Side-chain changes in a minibinder against a Burkholderia H-NS protein

The target was an H-NS histone family protein from the Burkholderia cepacia complex. Its site lay in the largely helical N-terminal region, where hydrophobic side chains were interspersed with charged ones.

Target sequence: MGKYLELKGELNELAKQVEDARRVEQGEVIEHIRRLMYEYKLTVRDVFGAGYSSGRLAFAPAKYRNPETGETWGGRGRPPRWMKGKDRAYFLIDRGDEKPKEGDGEDEAFP

The starting binder, 93 residues with two helices: QNFSPKTRRRLAQLVIGAIQELAQKKRDRQRQLRDSLQGHKEADARADGDLGGEQVVANFRAAVGGILAKYIRQFRQLLARLERQLREAAARD

All structures and changes in binding described here were computed predictions, not experimental observations. Each design was made from the working design, the best up to that point, and mutations were carried forward only when they improved on it.

The first design, p.Leu33Ile in helix 1, underperformed the starting binder in silico. Both side chains only grazed target Val18, so the contacts did not explain the loss.

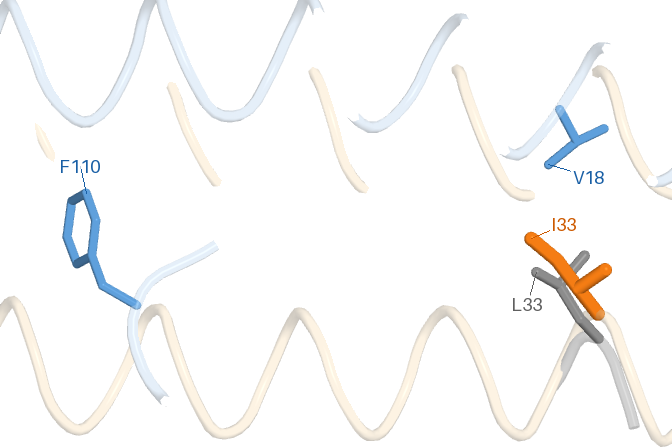
Binder mutation p.Leu33Ile, with the old side chain in gray, the new one in orange, and target Val18 and Phe110 in blue. The close-ups each come from a single predicted structure, whose polar contacts are dashed; a bond that most other predictions lack is treated as absent in the text.

With p.Leu11Ile, also in helix 1, the binder underperformed by a wide margin. Leucine had rested against target Tyr40 and Leu42, whereas the variant could not be placed reliably on the target. Isoleucine branches closer to the backbone, which may have suited this patch or the helix less well.

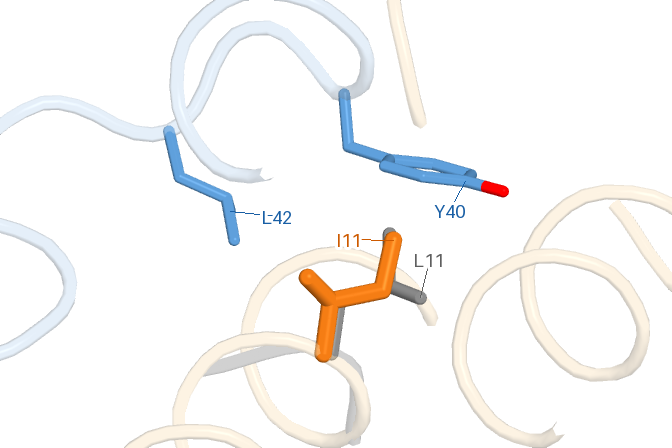
Binder p.Leu11Ile laid onto the earlier pose, beside target Tyr40 and Leu42.

The helix 1 mutation p.Gln20Asn left predicted performance about level. Neither amide made a lasting contact with the target, so shortening the side chain probably had little to disturb.

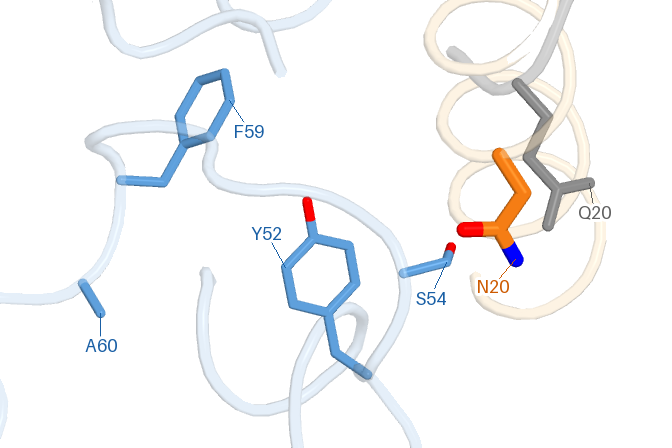
Binder p.Gln20Asn with target Tyr52, Ser54, Phe59 and Ala60.

Combining p.Arg61Tyr and p.Glu83Trp in helix 2 gave a design that greatly underperformed in silico. Binder Arg61 had only brushed target Glu10 and Leu14, while Glu83 had lain against target Leu36. No dependable pose emerged with the aromatic replacements, and neither could be blamed individually.

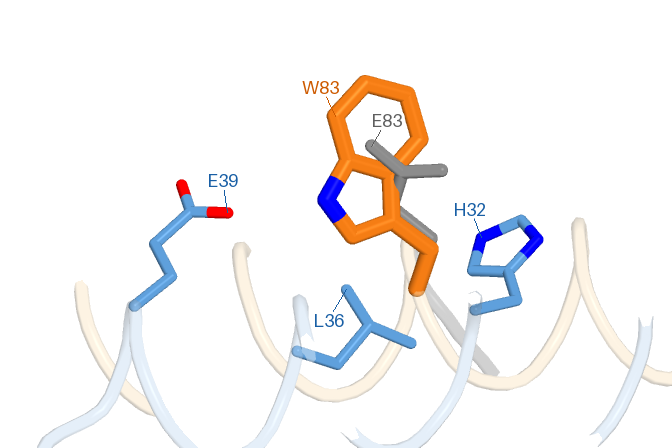
Binder p.Glu83Trp laid onto the earlier pose, with target His32, Leu36 and Glu39.

The design carrying p.Val64Ala in helix 2 outperformed the starting binder in silico and became the working design. Valine had contacted target Leu14; alanine met target Val18 in a shifted pose. Binder Lys26 and Leu37 now reached target Arg22 and Leu11, respectively, and binder Gln30 hydrogen-bonded to target Glu19. Target Glu25 lost its salt bridge with binder Arg29 and its packing with binder Phe75. The smaller side chain may have let the helices settle into a better overall fit.

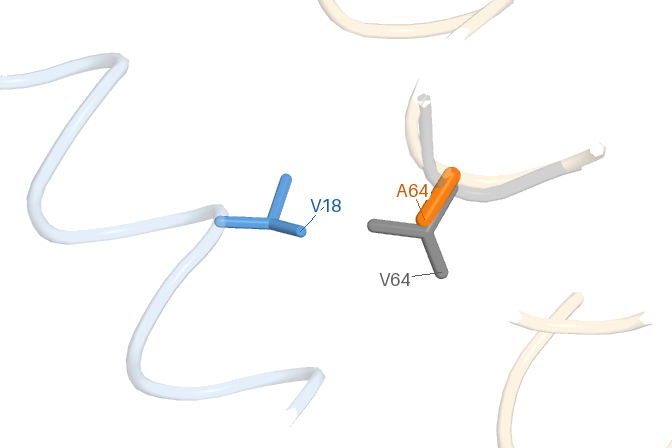
Binder p.Val64Ala near target Val18, with the old binder laid onto the new pose.

After p.Leu79Phe in helix 2, the binder heavily underperformed the working design. The ring kept leucine's contacts with target Val29 and His32 and added Ile33, but distant contacts with target Arg22, Glu19 and Leu7 disappeared. Extra bulk here may have disturbed the fit farther along the interface.

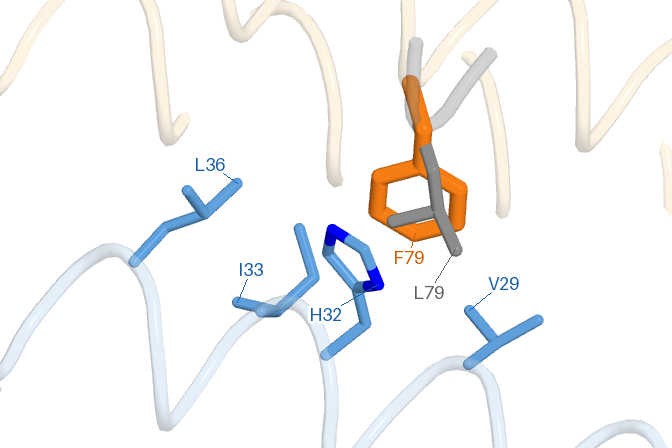
Binder p.Leu79Phe among target Val29, His32, Ile33 and Leu36.

The p.Glu83Asn design also underperformed severely in silico. In the working design, glutamate hydrogen-bonded to target His32 and lay against Leu36. Asparagine merely skimmed target Leu36 and Tyr40, and contacts with target Glu19, Ala21 and Arg22 were lost elsewhere. The shorter, neutral side chain probably could not replace glutamate's combination of reach and hydrogen bonding.

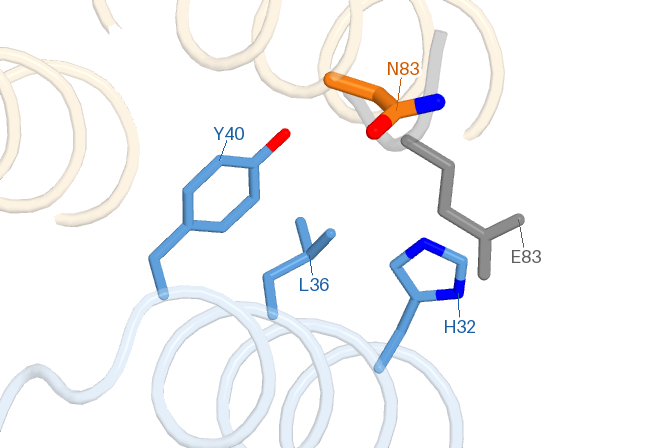
Binder p.Glu83Asn with target His32, Leu36 and Tyr40.

Introducing p.Asp44Phe in helix 1 produced a binder that outperformed the working design in silico and replaced it. Aspartate had packed only against target Leu7, whereas phenylalanine engaged Tyr4, Leu7, Lys8 and Leu11. Binder Glu54 also gained packing with target Lys3 and Leu7 and a salt bridge to that lysine. This largely nonpolar patch plausibly preferred a hydrophobic partner to a carboxylate, which is costly to remove from water.

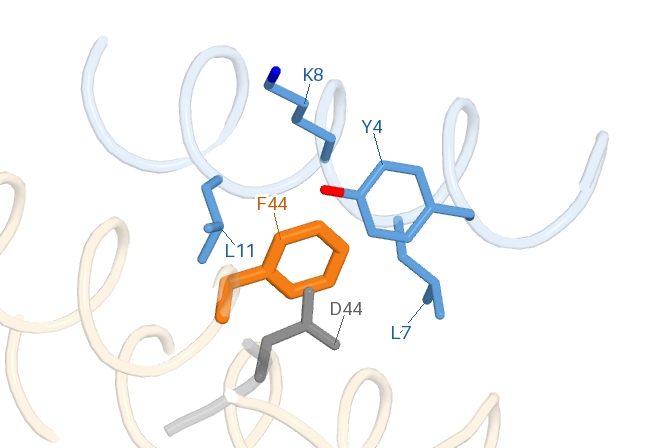
Binder p.Asp44Phe among target Tyr4, Leu7, Lys8 and Leu11.

The helix 1 mutation p.Lys26Gln made no appreciable predicted difference. Lysine had lain against target Arg22 despite their shared positive charge, and the new glutamine contacted the target's Gln26 instead. Any relief may have been offset, since binder Arg29 moved beside target Arg22 and hydrogen bonds to target Glu19 and Asn12 were lost.

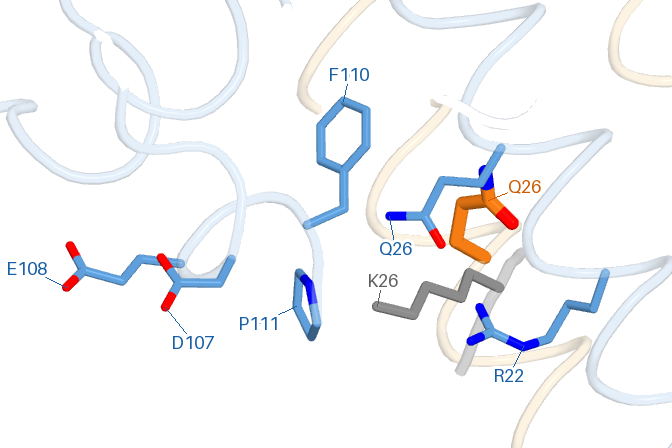
Binder p.Lys26Gln with nearby target residues, including Arg22 and Gln26.

At the same position, p.Lys26Arg roughly matched the working design. Arginine preserved both the packing and the like-charge pairing with target Arg22, and a new contact between binder Ile16 and target Phe48 brought no evident benefit.

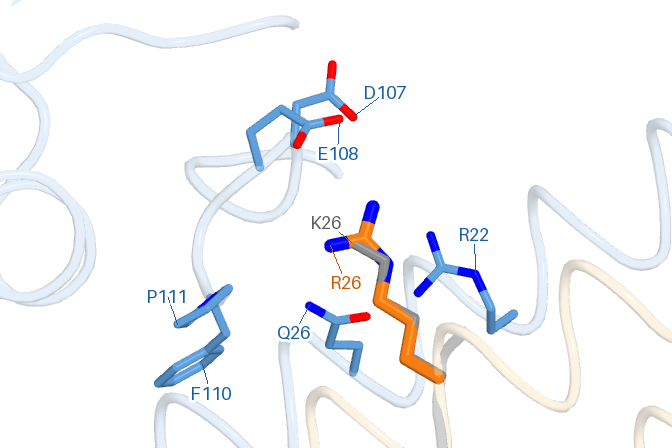
Binder p.Lys26Arg with target residues including Arg22 and Gln26.

A design pairing p.Arg8Gln in helix 1 with p.Asp50Ser in helix 2 came out about even in silico. Glutamine kept the hydrogen bond to the backbone of target Lys41, exchanged the salt bridge with target Asp46 for a hydrogen bond, and added packing against target Leu42. Serine, like aspartate, contacted target Lys3. Retaining these partners may have been enough.

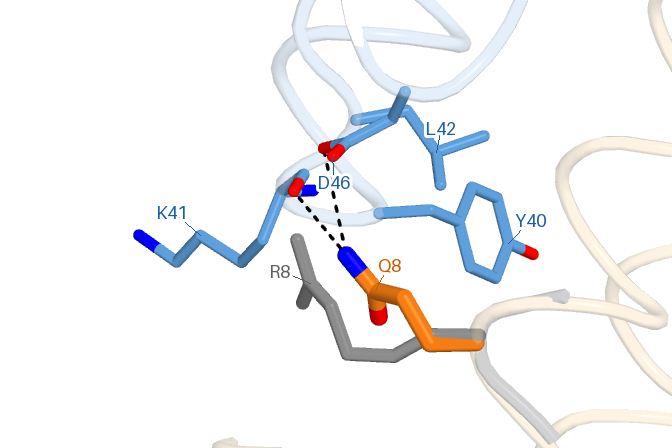
Binder p.Arg8Gln with target Tyr40, Lys41, Leu42 and Asp46.

Together, p.Arg29Phe and p.Phe44Leu in helix 1 outperformed the working design in silico, and both were carried forward. Binder Arg29 had lacked a stable partner, while phenylalanine lay against target Val18 and Arg22. Leucine at position 44 retained target Tyr4, Leu7, Lys8 and Leu11. Elsewhere, packing was gained at target Ala15 and Gln26 and lost at Glu10. The new ring offered a plausible explanation, but neither mutation was tested alone.

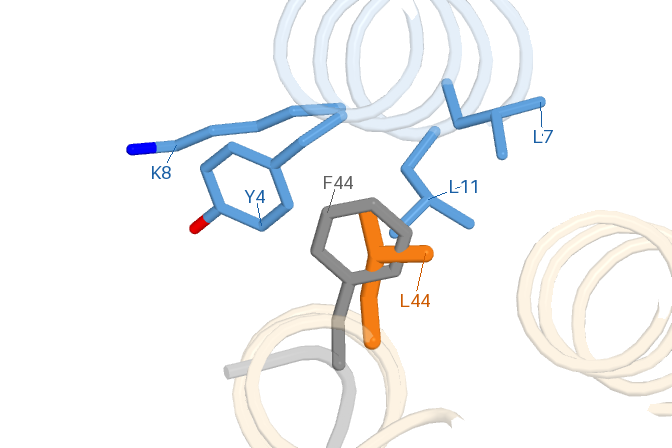
Binder p.Phe44Leu among target Tyr4, Leu7, Lys8 and Leu11.

The helix 2 pair p.Val57Thr and p.Phe60Ile underperformed this new working design. Valine had packed against target Leu7 and Leu11, whereas the more polar threonine only grazed Leu7 and Glu10. Phenylalanine had spanned target Leu11, Leu14 and Ala15, of which isoleucine kept just Leu11. Thinner hydrophobic coverage probably contributed, although each mutation's share remained unknown.

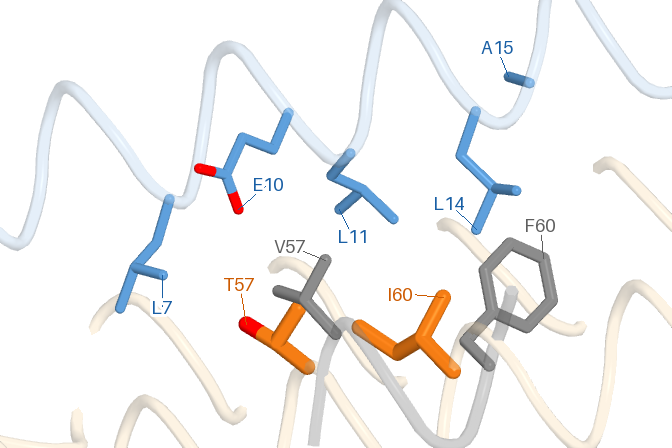
Binder p.Val57Thr and p.Phe60Ile with target Leu7, Glu10, Leu11, Leu14 and Ala15.

With p.Glu54Tyr and p.Tyr71Ser in helix 2, predicted performance hardly moved. The new tyrosine kept the packing against target Lys3 and Leu7, with a hydrogen bond replacing the salt bridge to Lys3. Serine nearly lost touch with target Arg22, though added contacts with target Ile30 and Glu19 may have compensated.

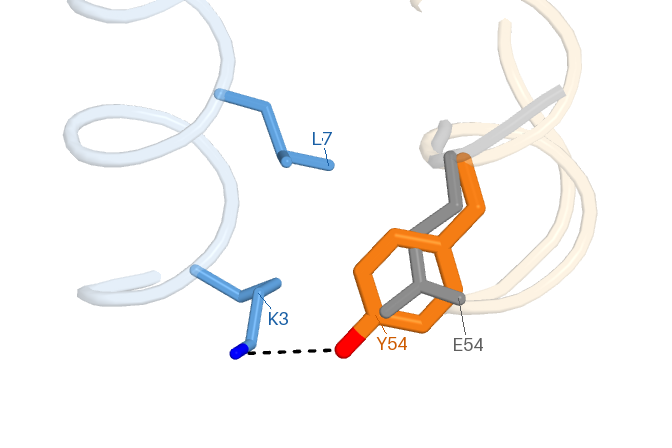
Binder p.Glu54Tyr beside target Lys3 and Leu7.

The mutation p.Gln1His, in the binder's N-terminal loop, was essentially neutral in silico. Glutamine had scarcely reached target Lys41 and histidine found no steady partner, consistent with a position at the fringe of the interface.

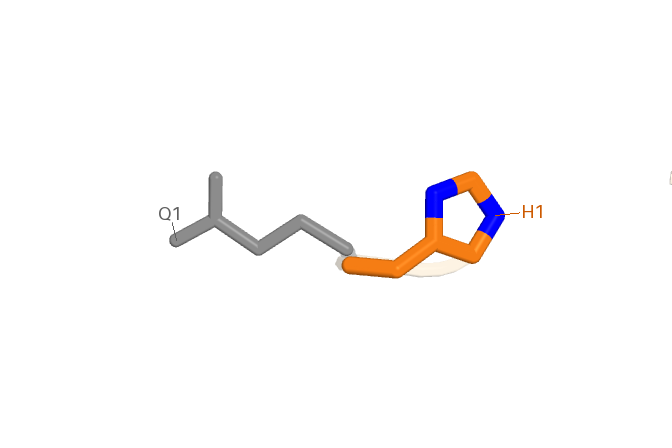
Binder p.Gln1His, with the old binder laid onto the new pose and no target residue close enough to draw.

The design with p.Asp50Trp and p.Glu54Trp performed on a par with the working design. Binder Trp50 kept target Lys3 and added Glu6 and Leu7, while binder Trp54 contacted target Leu7 and Glu10 but gave up the salt bridge to Lys3. The broader packing may only have balanced what was lost.

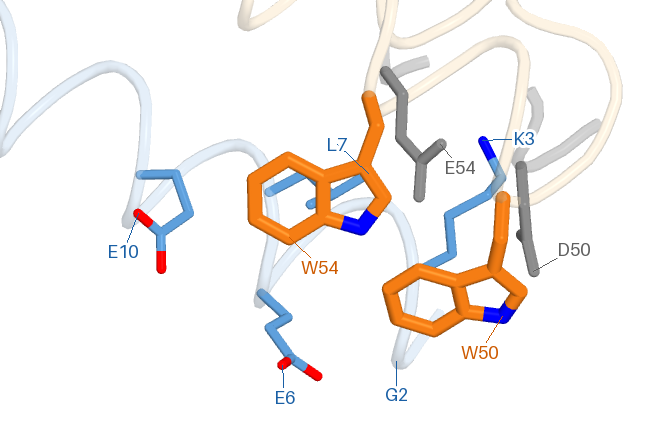
Binder p.Asp50Trp and p.Glu54Trp with target Gly2, Lys3, Glu6, Leu7 and Glu10.

Little changed in silico with p.Phe75Glu in helix 2. Phenylalanine had covered target Glu25, Gln26 and Val29. Glutamate still reached Glu25 and Val29, although it brought negative charges together. A new hydrogen bond from binder Tyr71 to target Arg22 may have softened that cost.

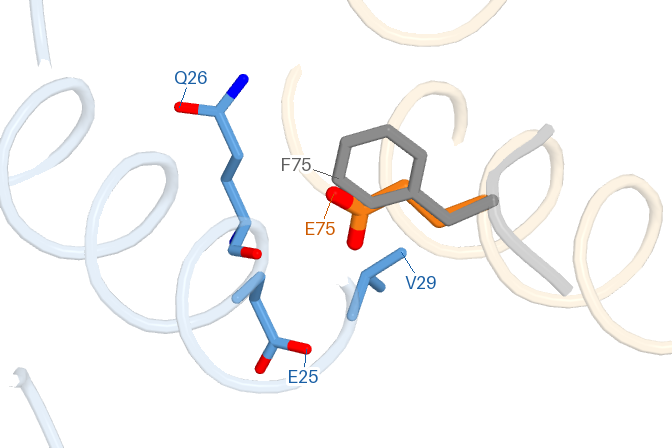
Binder p.Phe75Glu beside target Glu25, Gln26 and Val29.

Tried again, now alongside binder Phe29 and Leu44, p.Lys26Arg ran about level with the working design. Arginine stayed against target Arg22, but both the close approach of like charges and the contact with target Gln26 disappeared, possibly cancelling each other.

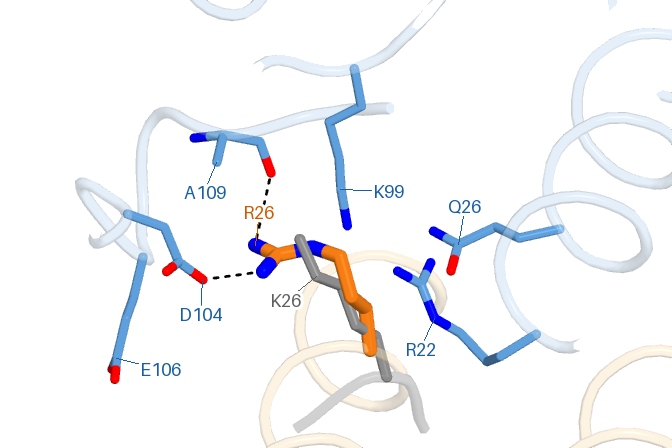
Binder p.Lys26Arg with target residues including Arg22, Gln26 and Glu106.

The p.Phe75Ser design neither clearly outperformed nor underperformed in silico. Serine made only glancing contact with target Glu25 and Val29, while binder Tyr71 gained packing against target Glu25 and a hydrogen bond to Arg22. Together with the glutamate variant, this suggested that the ring at position 75 was dispensable.

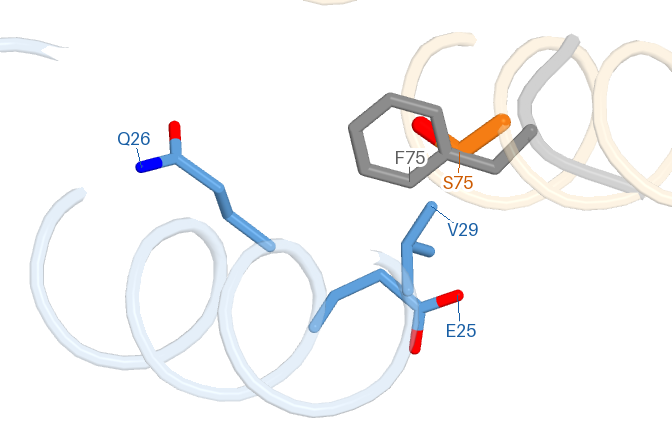
Binder p.Phe75Ser beside target Glu25, Gln26 and Val29.

The best design overall carried p.Arg29Phe, p.Asp44Leu (by way of phenylalanine) and p.Val64Ala. It far outperformed the starting binder in silico, and its interface was predicted with confidence.

Its sequence: QNFSPKTRRRLAQLVIGAIQELAQKKRDFQRQLRDSLQGHKEALARADGDLGGEQVVANFRAAAGGILAKYIRQFRQLLARLERQLREAAARD

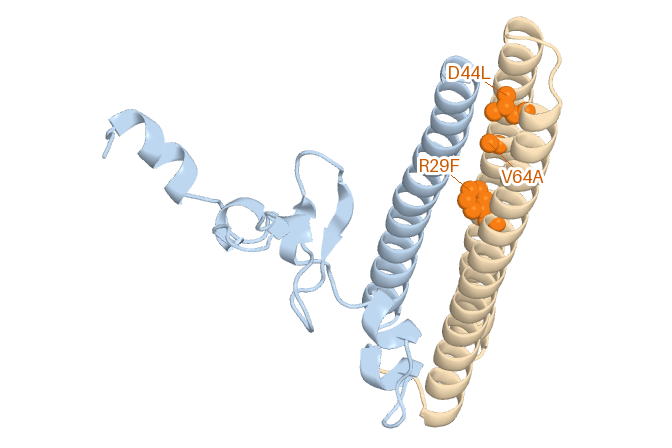
The whole final complex, with the target in pale blue, the binder in pale orange, and side chains differing from the start as orange spheres.

The predictions favored a long, mostly hydrophobic binder face with side chains sized to each patch. This meant leucine or phenylalanine at position 44 against target Tyr4, Leu7, Lys8 and Leu11, and a small alanine at position 64 against target Val18. On the evidence of paired mutations only, they also favored binder Phe29 against target Val18 and Arg22, and binder Val57 and Phe60 along the target's Leu7 to Ala15 stretch. At the other end, they favored keeping binder Leu11 against target Tyr40 and Leu42, binder Leu79 against target Val29 and His32, and binder Glu83 hydrogen-bonded to that histidine.

The changes to avoid, by the same predictions, were isoleucine at binder positions 11 and 33, aspartate at 44, a bulky phenylalanine at 79 and a short amide at 83. Positions 1, 20, 26 and 75 tolerated the replacements tried, as did 8, 50, 54 and 71 in paired mutations. Added local contact was no guarantee of stronger predicted binding, particularly when it came with losses elsewhere along the helices.